Editing a nanobody against a helix-turn-helix transcriptional regulator

The target is a helix-turn-helix transcriptional regulator from Rhodobacterales, possibly one domain of it: MSSKNRDDERLLSRDEVEERFGVTKRFLELCVIDGKGPKLIKIGRCARYRPSDVRAWIVAQEVGKSS

The starting binder is a nanobody, numbered sequentially along its chain: QVQLVESGGGLVQAGGSLRLSCAASGYTDSIIIDGWYRQAPGKERELVAGIEVRSGYPYYADSVKGRFTISRDNAKNTVYLQMNSLKPEDTAVYYCAALAFSGGFERYWGQGTQVTVSS

Structure prediction before any mutation:
Amino acid sequence: MSSKNRDDERLLSRDEVEERFGVTKRFLELCVIDGKGPKLIKIGRCARYRPSDVRAWIVAQEVGKSS
Amino acid sequence: QVQLVESGGGLVQAGGSLRLSCAASGYTDSIIIDGWYRQAPGKERELVAGIEVRSGYPYYADSVKGRFTISRDNAKNTVYLQMNSLKPEDTAVYYCAALAFSGGFERYWGQGTQVTVSS
């Protein structure tokens, strides 16, 4: 039995990020072009994301509107 | 148009419990509440607890792990923060936060609810 958080350490494709977090694949692709977005992990030509890095990026986003 | 409304704050003795609620009012199709943050006087706003907007996976700041629980009621589009074993150090204004992906990535904040923990 894993001691903790094995799901948090699994790398996600852009499609899986969208499915899990709602951050669209198109938005993620644009972020890479602009040098922004969650920490990108390249495995060959494939873009991958650690769930914890996506969460950290979401937490760090303070741009937006008060409601 | 869209408002995030926090409730459930107040004054409580150390060791006590509070349950915060956050609901979105107005047009909400693309607005998803994703977490709770807090800000004490003279400090930066910090994450308390988050919930992944599609998967529902909860995650917590180390300082509250084991004491606080975030949950979501999808039927009501409401997110809760159950705060147990409260300490004076938990005193802060608590804000809920939401994400929107309409035309881009946008973050929305509520007005905040005061939580005061007395010794």

Every structure and outcome here comes from computational prediction, and none is measured.

Are S55T and L99I together likely to improve, impair or maintain binding? They likely impair it. In the starting binder, S55 in CDR2 makes a backbone hydrogen bond with target R20, and L99 in CDR3 rests against target I58. Both replacements branch close to the backbone. This candidate has no reliable pose, and the two effects cannot be separated.

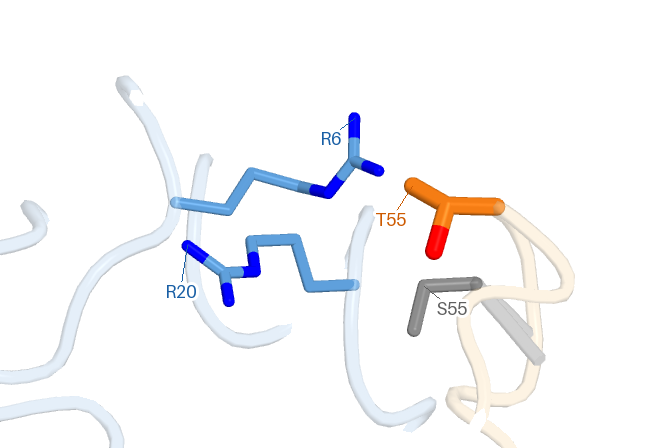
S55T near target R6 and R20, with the old side chain gray, the new one orange and target residues blue. These views use one predicted model apiece and draw its polar contacts as dashes; the discussion ignores those that don't recur across predictions.

Should Y57T be avoided? The prediction says yes, as binding drops. This CDR2 tyrosine only grazes target N5, D8, R20 and R55, yet with threonine no dependable pose emerges. Such light contacts do not readily explain the loss.

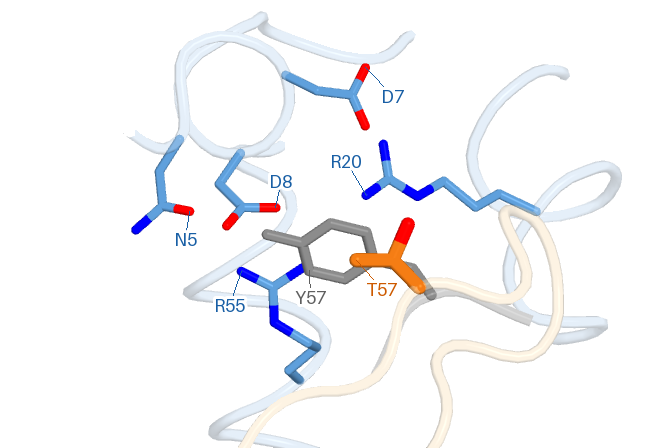
Y57T laid onto the earlier pose, near target D8, R20 and R55.

Do E52I and Y108M strengthen binding? No, predicted binding gets weaker. Binder E52 in CDR2 forms salt bridges with target R20 and R55, while Y108 in CDR3 lies against target K65. Isoleucine cannot pair with arginine, which may be why the pose becomes uncertain, though Y108M could also contribute.

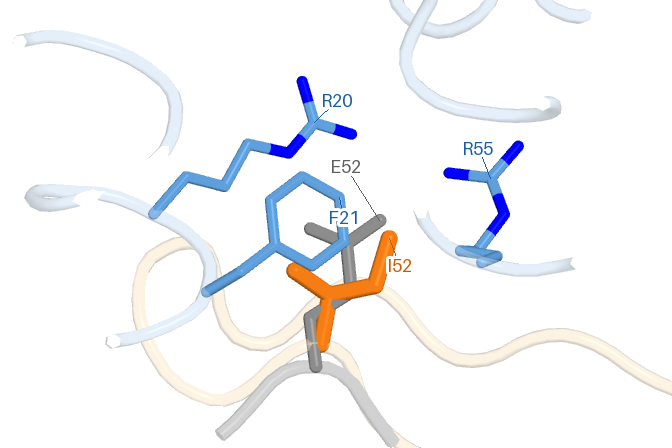
E52I laid onto the earlier pose, near target R20, F21 and R55.

Do E52A and R107I improve or worsen binding? They are predicted to worsen it, leaving no convincing pose. Alanine removes the same salt bridges, and isoleucine cannot supply the side-chain hydrogen bonds that R107 in CDR3 makes to the backbone of target I58 and Q61. Either loss could matter.

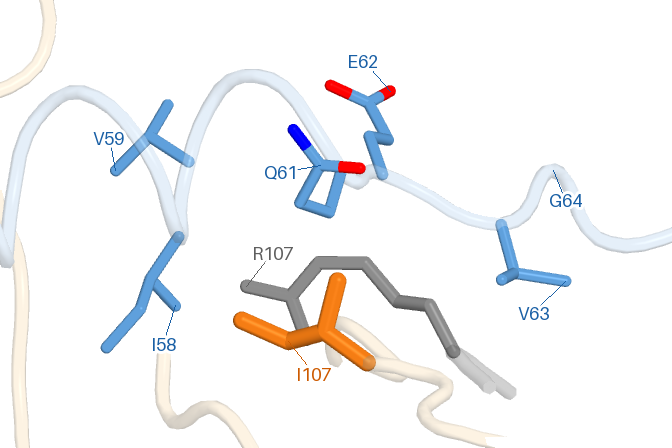
R107I near target I58, V59 and Q61.

Does the D29S candidate hold the target more tightly? Seemingly not, as its modelled grip stays similar. Neither aspartate nor serine at this CDR1 position makes lasting contact with the target.

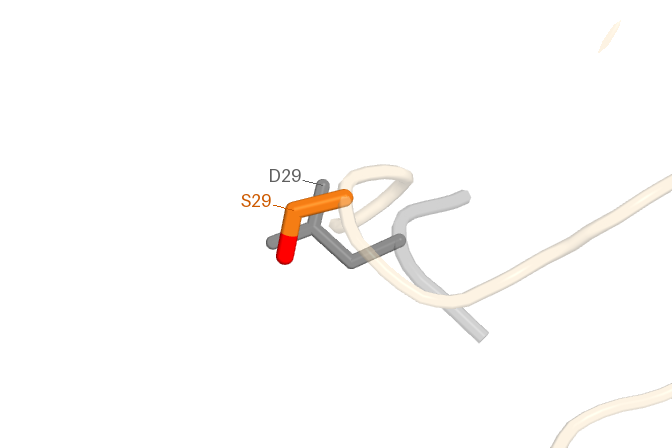
D29S, with no target residue close enough to draw.

After L99K, does binding go down? Yes, it is predicted to fall. The leucine that meets target I58 becomes a charged lysine, and the pose is no longer well defined. A charge probably sits poorly against this nonpolar side chain.

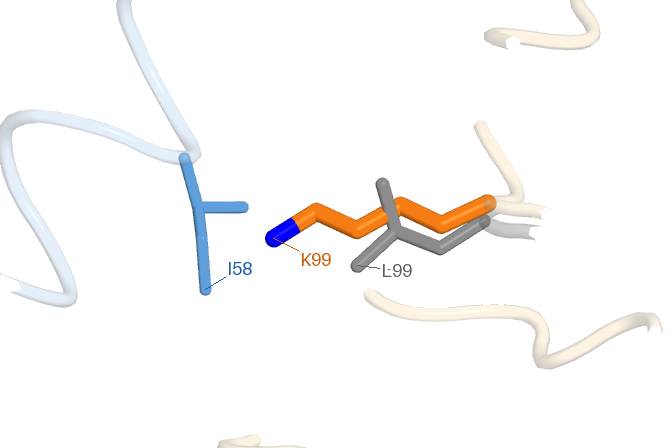
L99K laid onto the earlier pose, beside target I58.

Is F105Y likely to improve, impair or maintain binding? It likely maintains it. Either ring at this CDR3 position packs against target F27, W57 and Q61, so the hydroxyl seems tolerated. Binder W109 gains a contact with target E62 without clear benefit, and the edit is not kept.

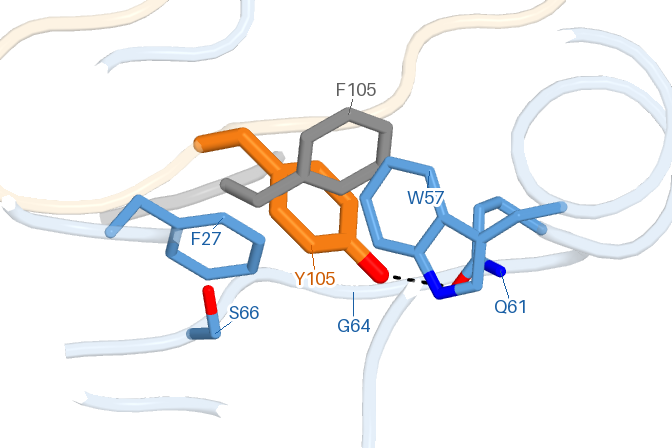
F105Y near target F27, W57 and Q61.

Should Y59N with Y108V be avoided? Yes, computed binding drops. Binder Y59 in CDR2 leans on target R55, and Y108 on target K65. Aromatic rings offer broad surfaces for these long side chains, which the smaller replacements may fail to provide. With no trustworthy pose, neither edit can be singled out.

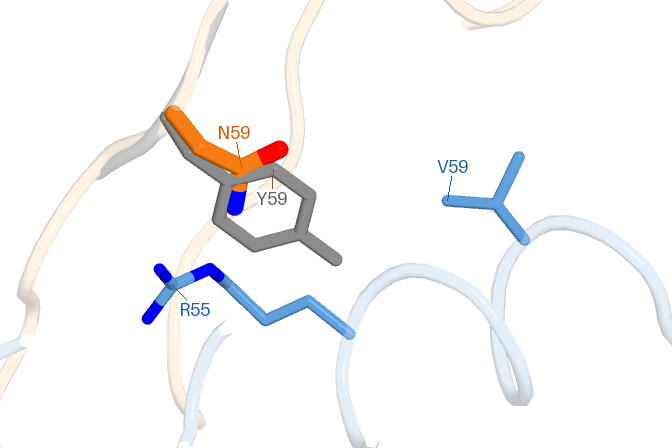
Y59N laid onto the earlier pose, near target R55 and V59.

Does Y57Q strengthen binding? No, it is expected to weaken it. Like threonine, glutamine leaves the binder without a settled pose, suggesting that the tyrosine ring matters more than its faint contacts imply.

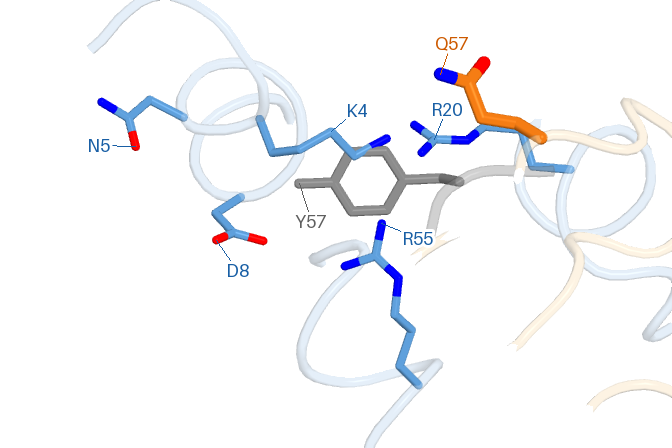
Y57Q near target N5, D8, R20 and R55.

Does S55G improve or worsen binding? It improves predicted binding by a large margin and replaces the starting design as the current lead. Glycine gives up serine's contacts with target R20, and the pose shifts. Binder I32 and I33 in CDR1 now reach target I58, and I32 also meets target F21, while framework residues Y37 and L47 leave target V59. Glycine's flexibility or lack of a side chain may let the nanobody settle better onto this nonpolar surface.

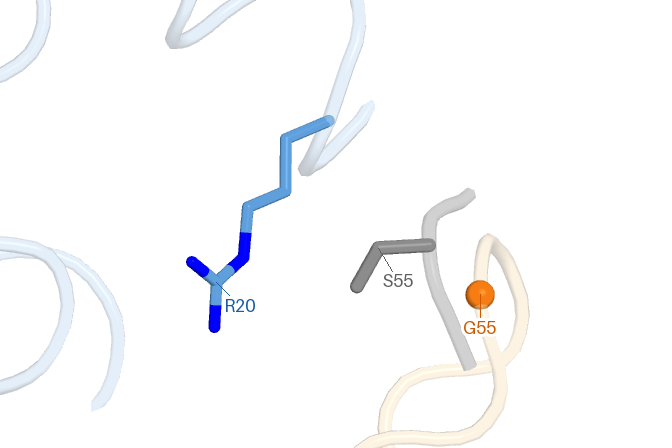
S55G beside target R20.

Does the candidate with I32Q and L99D hold on more tightly? Seemingly not, for its predicted grip loosens greatly and no reliable pose remains. In the current lead, both binder residues cover target I58, and I32 also touches target F21. An amide and an acid probably suit that greasy patch poorly, though their shares of the loss are unknown.

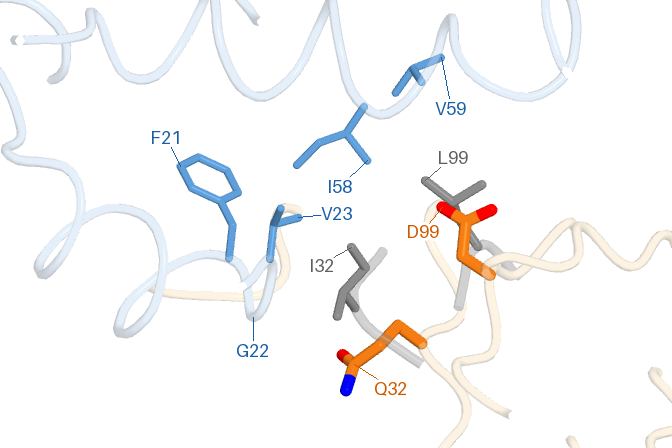
L99D and I32Q laid onto the earlier pose, near target F21, I58 and V59.

After I33N and E52L, does binding go down? Yes, it falls sharply in the prediction. Binder N33 trades packing on target I58 for a hydrogen bond to target E62. Binder L52 still touches target F21 and R55 but cannot form the two salt bridges, and binder I32, Y59 and F105 each lose a contact. Nonpolar bulk may be a poor substitute for the charge, but both edits are in play.

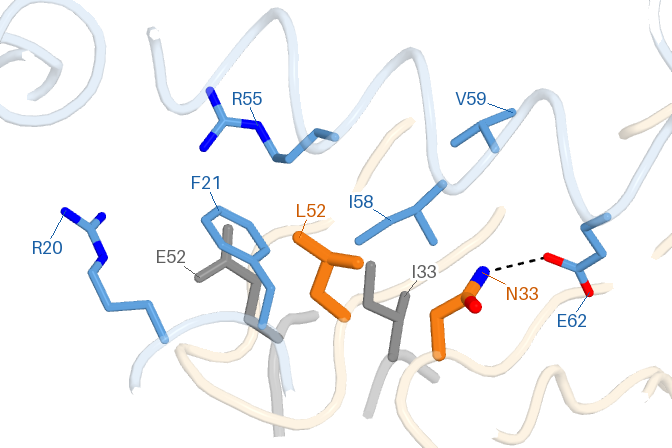
E52L and I33N near target R20, F21, R55, I58 and E62.

Are I33T and L99I together likely to improve, impair or maintain binding? They likely improve it, and both join S55G in the current lead. Binder T33 only brushes target I58 and binder I32 leaves target F21, but I99 now spans target I58 and V59. The pair may fit this helix better, although neither edit can take the credit alone. L99I fared worse alongside S55T, so its context seems to matter.

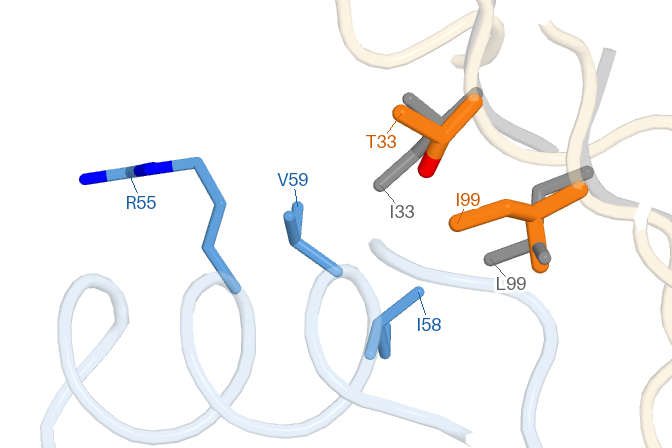
L99I and I33T near target R55, I58 and V59.

Should Y59S with F105V be avoided? Yes, predicted binding drops steeply, and the pose becomes uncertain. In the current lead, Y59 covers target R55 and V59, while F105 nestles among target V23, F27, W57, I58 and Q61. Shrinking both rings probably removes too much packing surface.

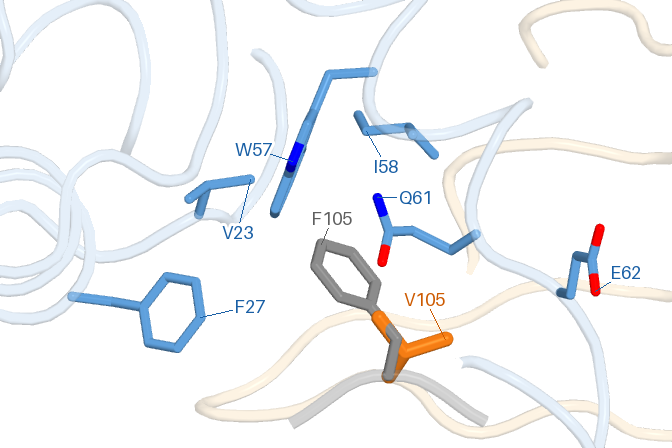
F105V near target V23, F27, W57, I58 and Q61.

Does F105I strengthen binding? No, modelled binding gets weaker. Isoleucine keeps target W57 and Q61 but loses V23, F27 and I58, and new contacts from binder I32 to target F21 and G22 do not compensate. Since tyrosine was tolerated earlier, this site seems to favor an aromatic ring over a smaller nonpolar group.

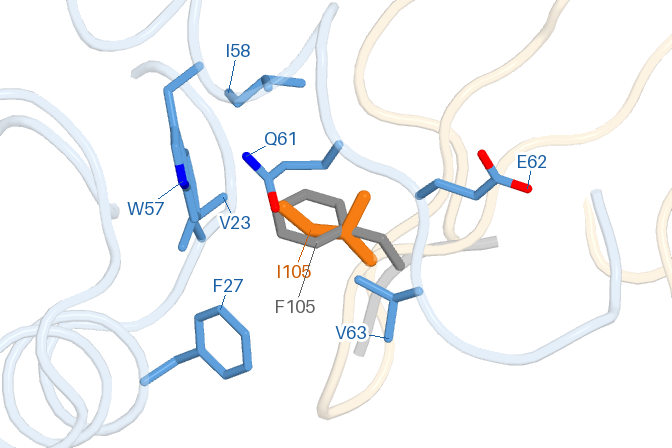
F105I near target V23, F27, W57, I58 and Q61.

Does Y57S improve or worsen binding? It is predicted to worsen it. In the current lead, the tyrosine packs against target D7 and R55, which serine hardly reaches. Binder E52 also loses its salt bridge to target R20, and binder I99 slips off target V59. The ring may help hold its neighbors in place, which would fit the threonine and glutamine results too.

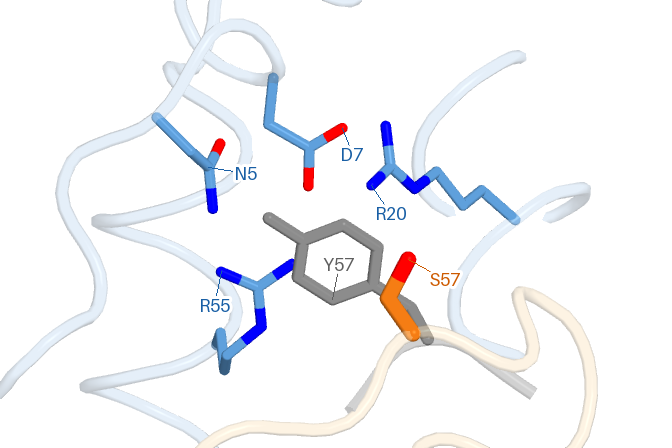
Y57S near target D7, R20 and R55.

Does the R54T candidate hold on more tightly? Seemingly not, as its computed grip stays similar. Binder R54 in CDR2 hydrogen-bonds to the backbone of target E18 and E19. Threonine bonds to the backbone of target R20 instead and still packs against that residue, so the positive charge appears dispensable. The current lead keeps its arginine.

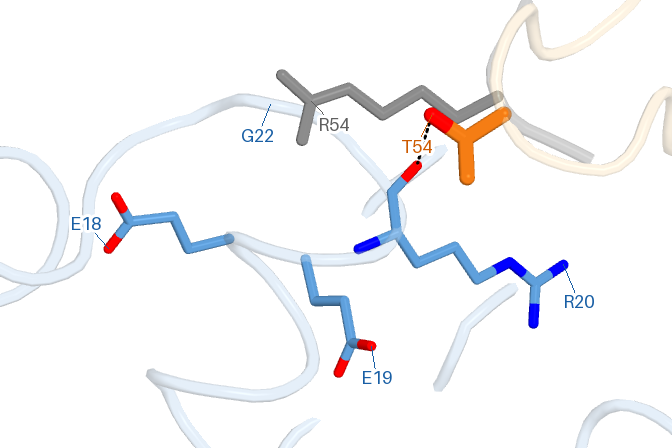
R54T near target E18, E19 and R20.

After R54S and R107K, does binding go down? Yes, the prediction has it falling. Binder K107 preserves the hydrogen bond that R107 now makes to the backbone of target V59, whereas binder S54 forms no such bond and only skims target E19 and R20. That points toward position 54, but the lysine cannot be cleared.

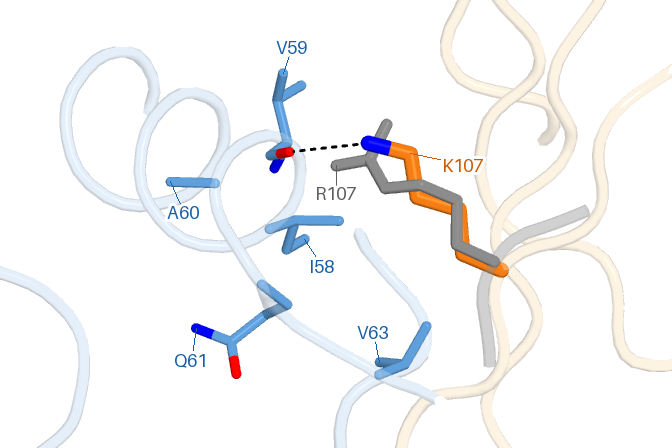
R107K near target I58, V59 and Q61.

Is I99V likely to improve, impair or maintain binding? It likely maintains it, and the current lead stands. Valine keeps the contact with target I58 and loses that with target V59, so covering I58 appears to be this position's main job.

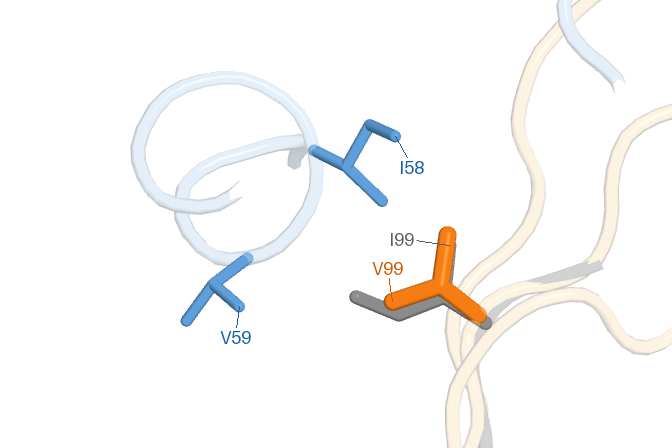
I99V beside target I58 and V59.

The best design overall carries I33T, S55G and L99I. It has a confidently modelled interface and is predicted to bind far better than the start: QVQLVESGGGLVQAGGSLRLSCAASGYTDSIITDGWYRQAPGKERELVAGIEVRGGYPYYADSVKGRFTISRDNAKNTVYLQMNSLKPEDTAVYYCAAIAFSGGFERYWGQGTQVTVSS

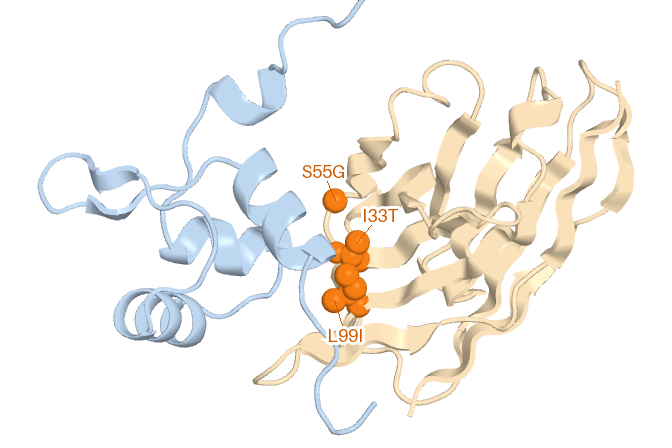
The final complex, with the target pale blue, the binder pale orange and side chains that differ from the start as orange spheres.

The predictions favor a binder that covers the target's nonpolar surface around I58. That calls for an aromatic ring at binder position 105, reaching target V23, F27 and W57, and an aliphatic side chain such as isoleucine or valine at 99. Binder I32 and F101 add to this packing, although I32 was changed only in a pair and F101 never was.

In CDR2, the predictions favor glycine at 55, tyrosine at 57 against target D7 and R55, and arginine or threonine at 54 to bond with the target's backbone. They also support keeping binder E52 for its salt bridges to target R20 and R55, Y59 for its packing and R107 for its hydrogen bond, though that evidence comes only from paired edits. What they disfavor is a charge at 99, a smaller side chain in place of the ring at 57 or 105, and, less certainly, a polar residue at 32 or the loss of the acid at 52.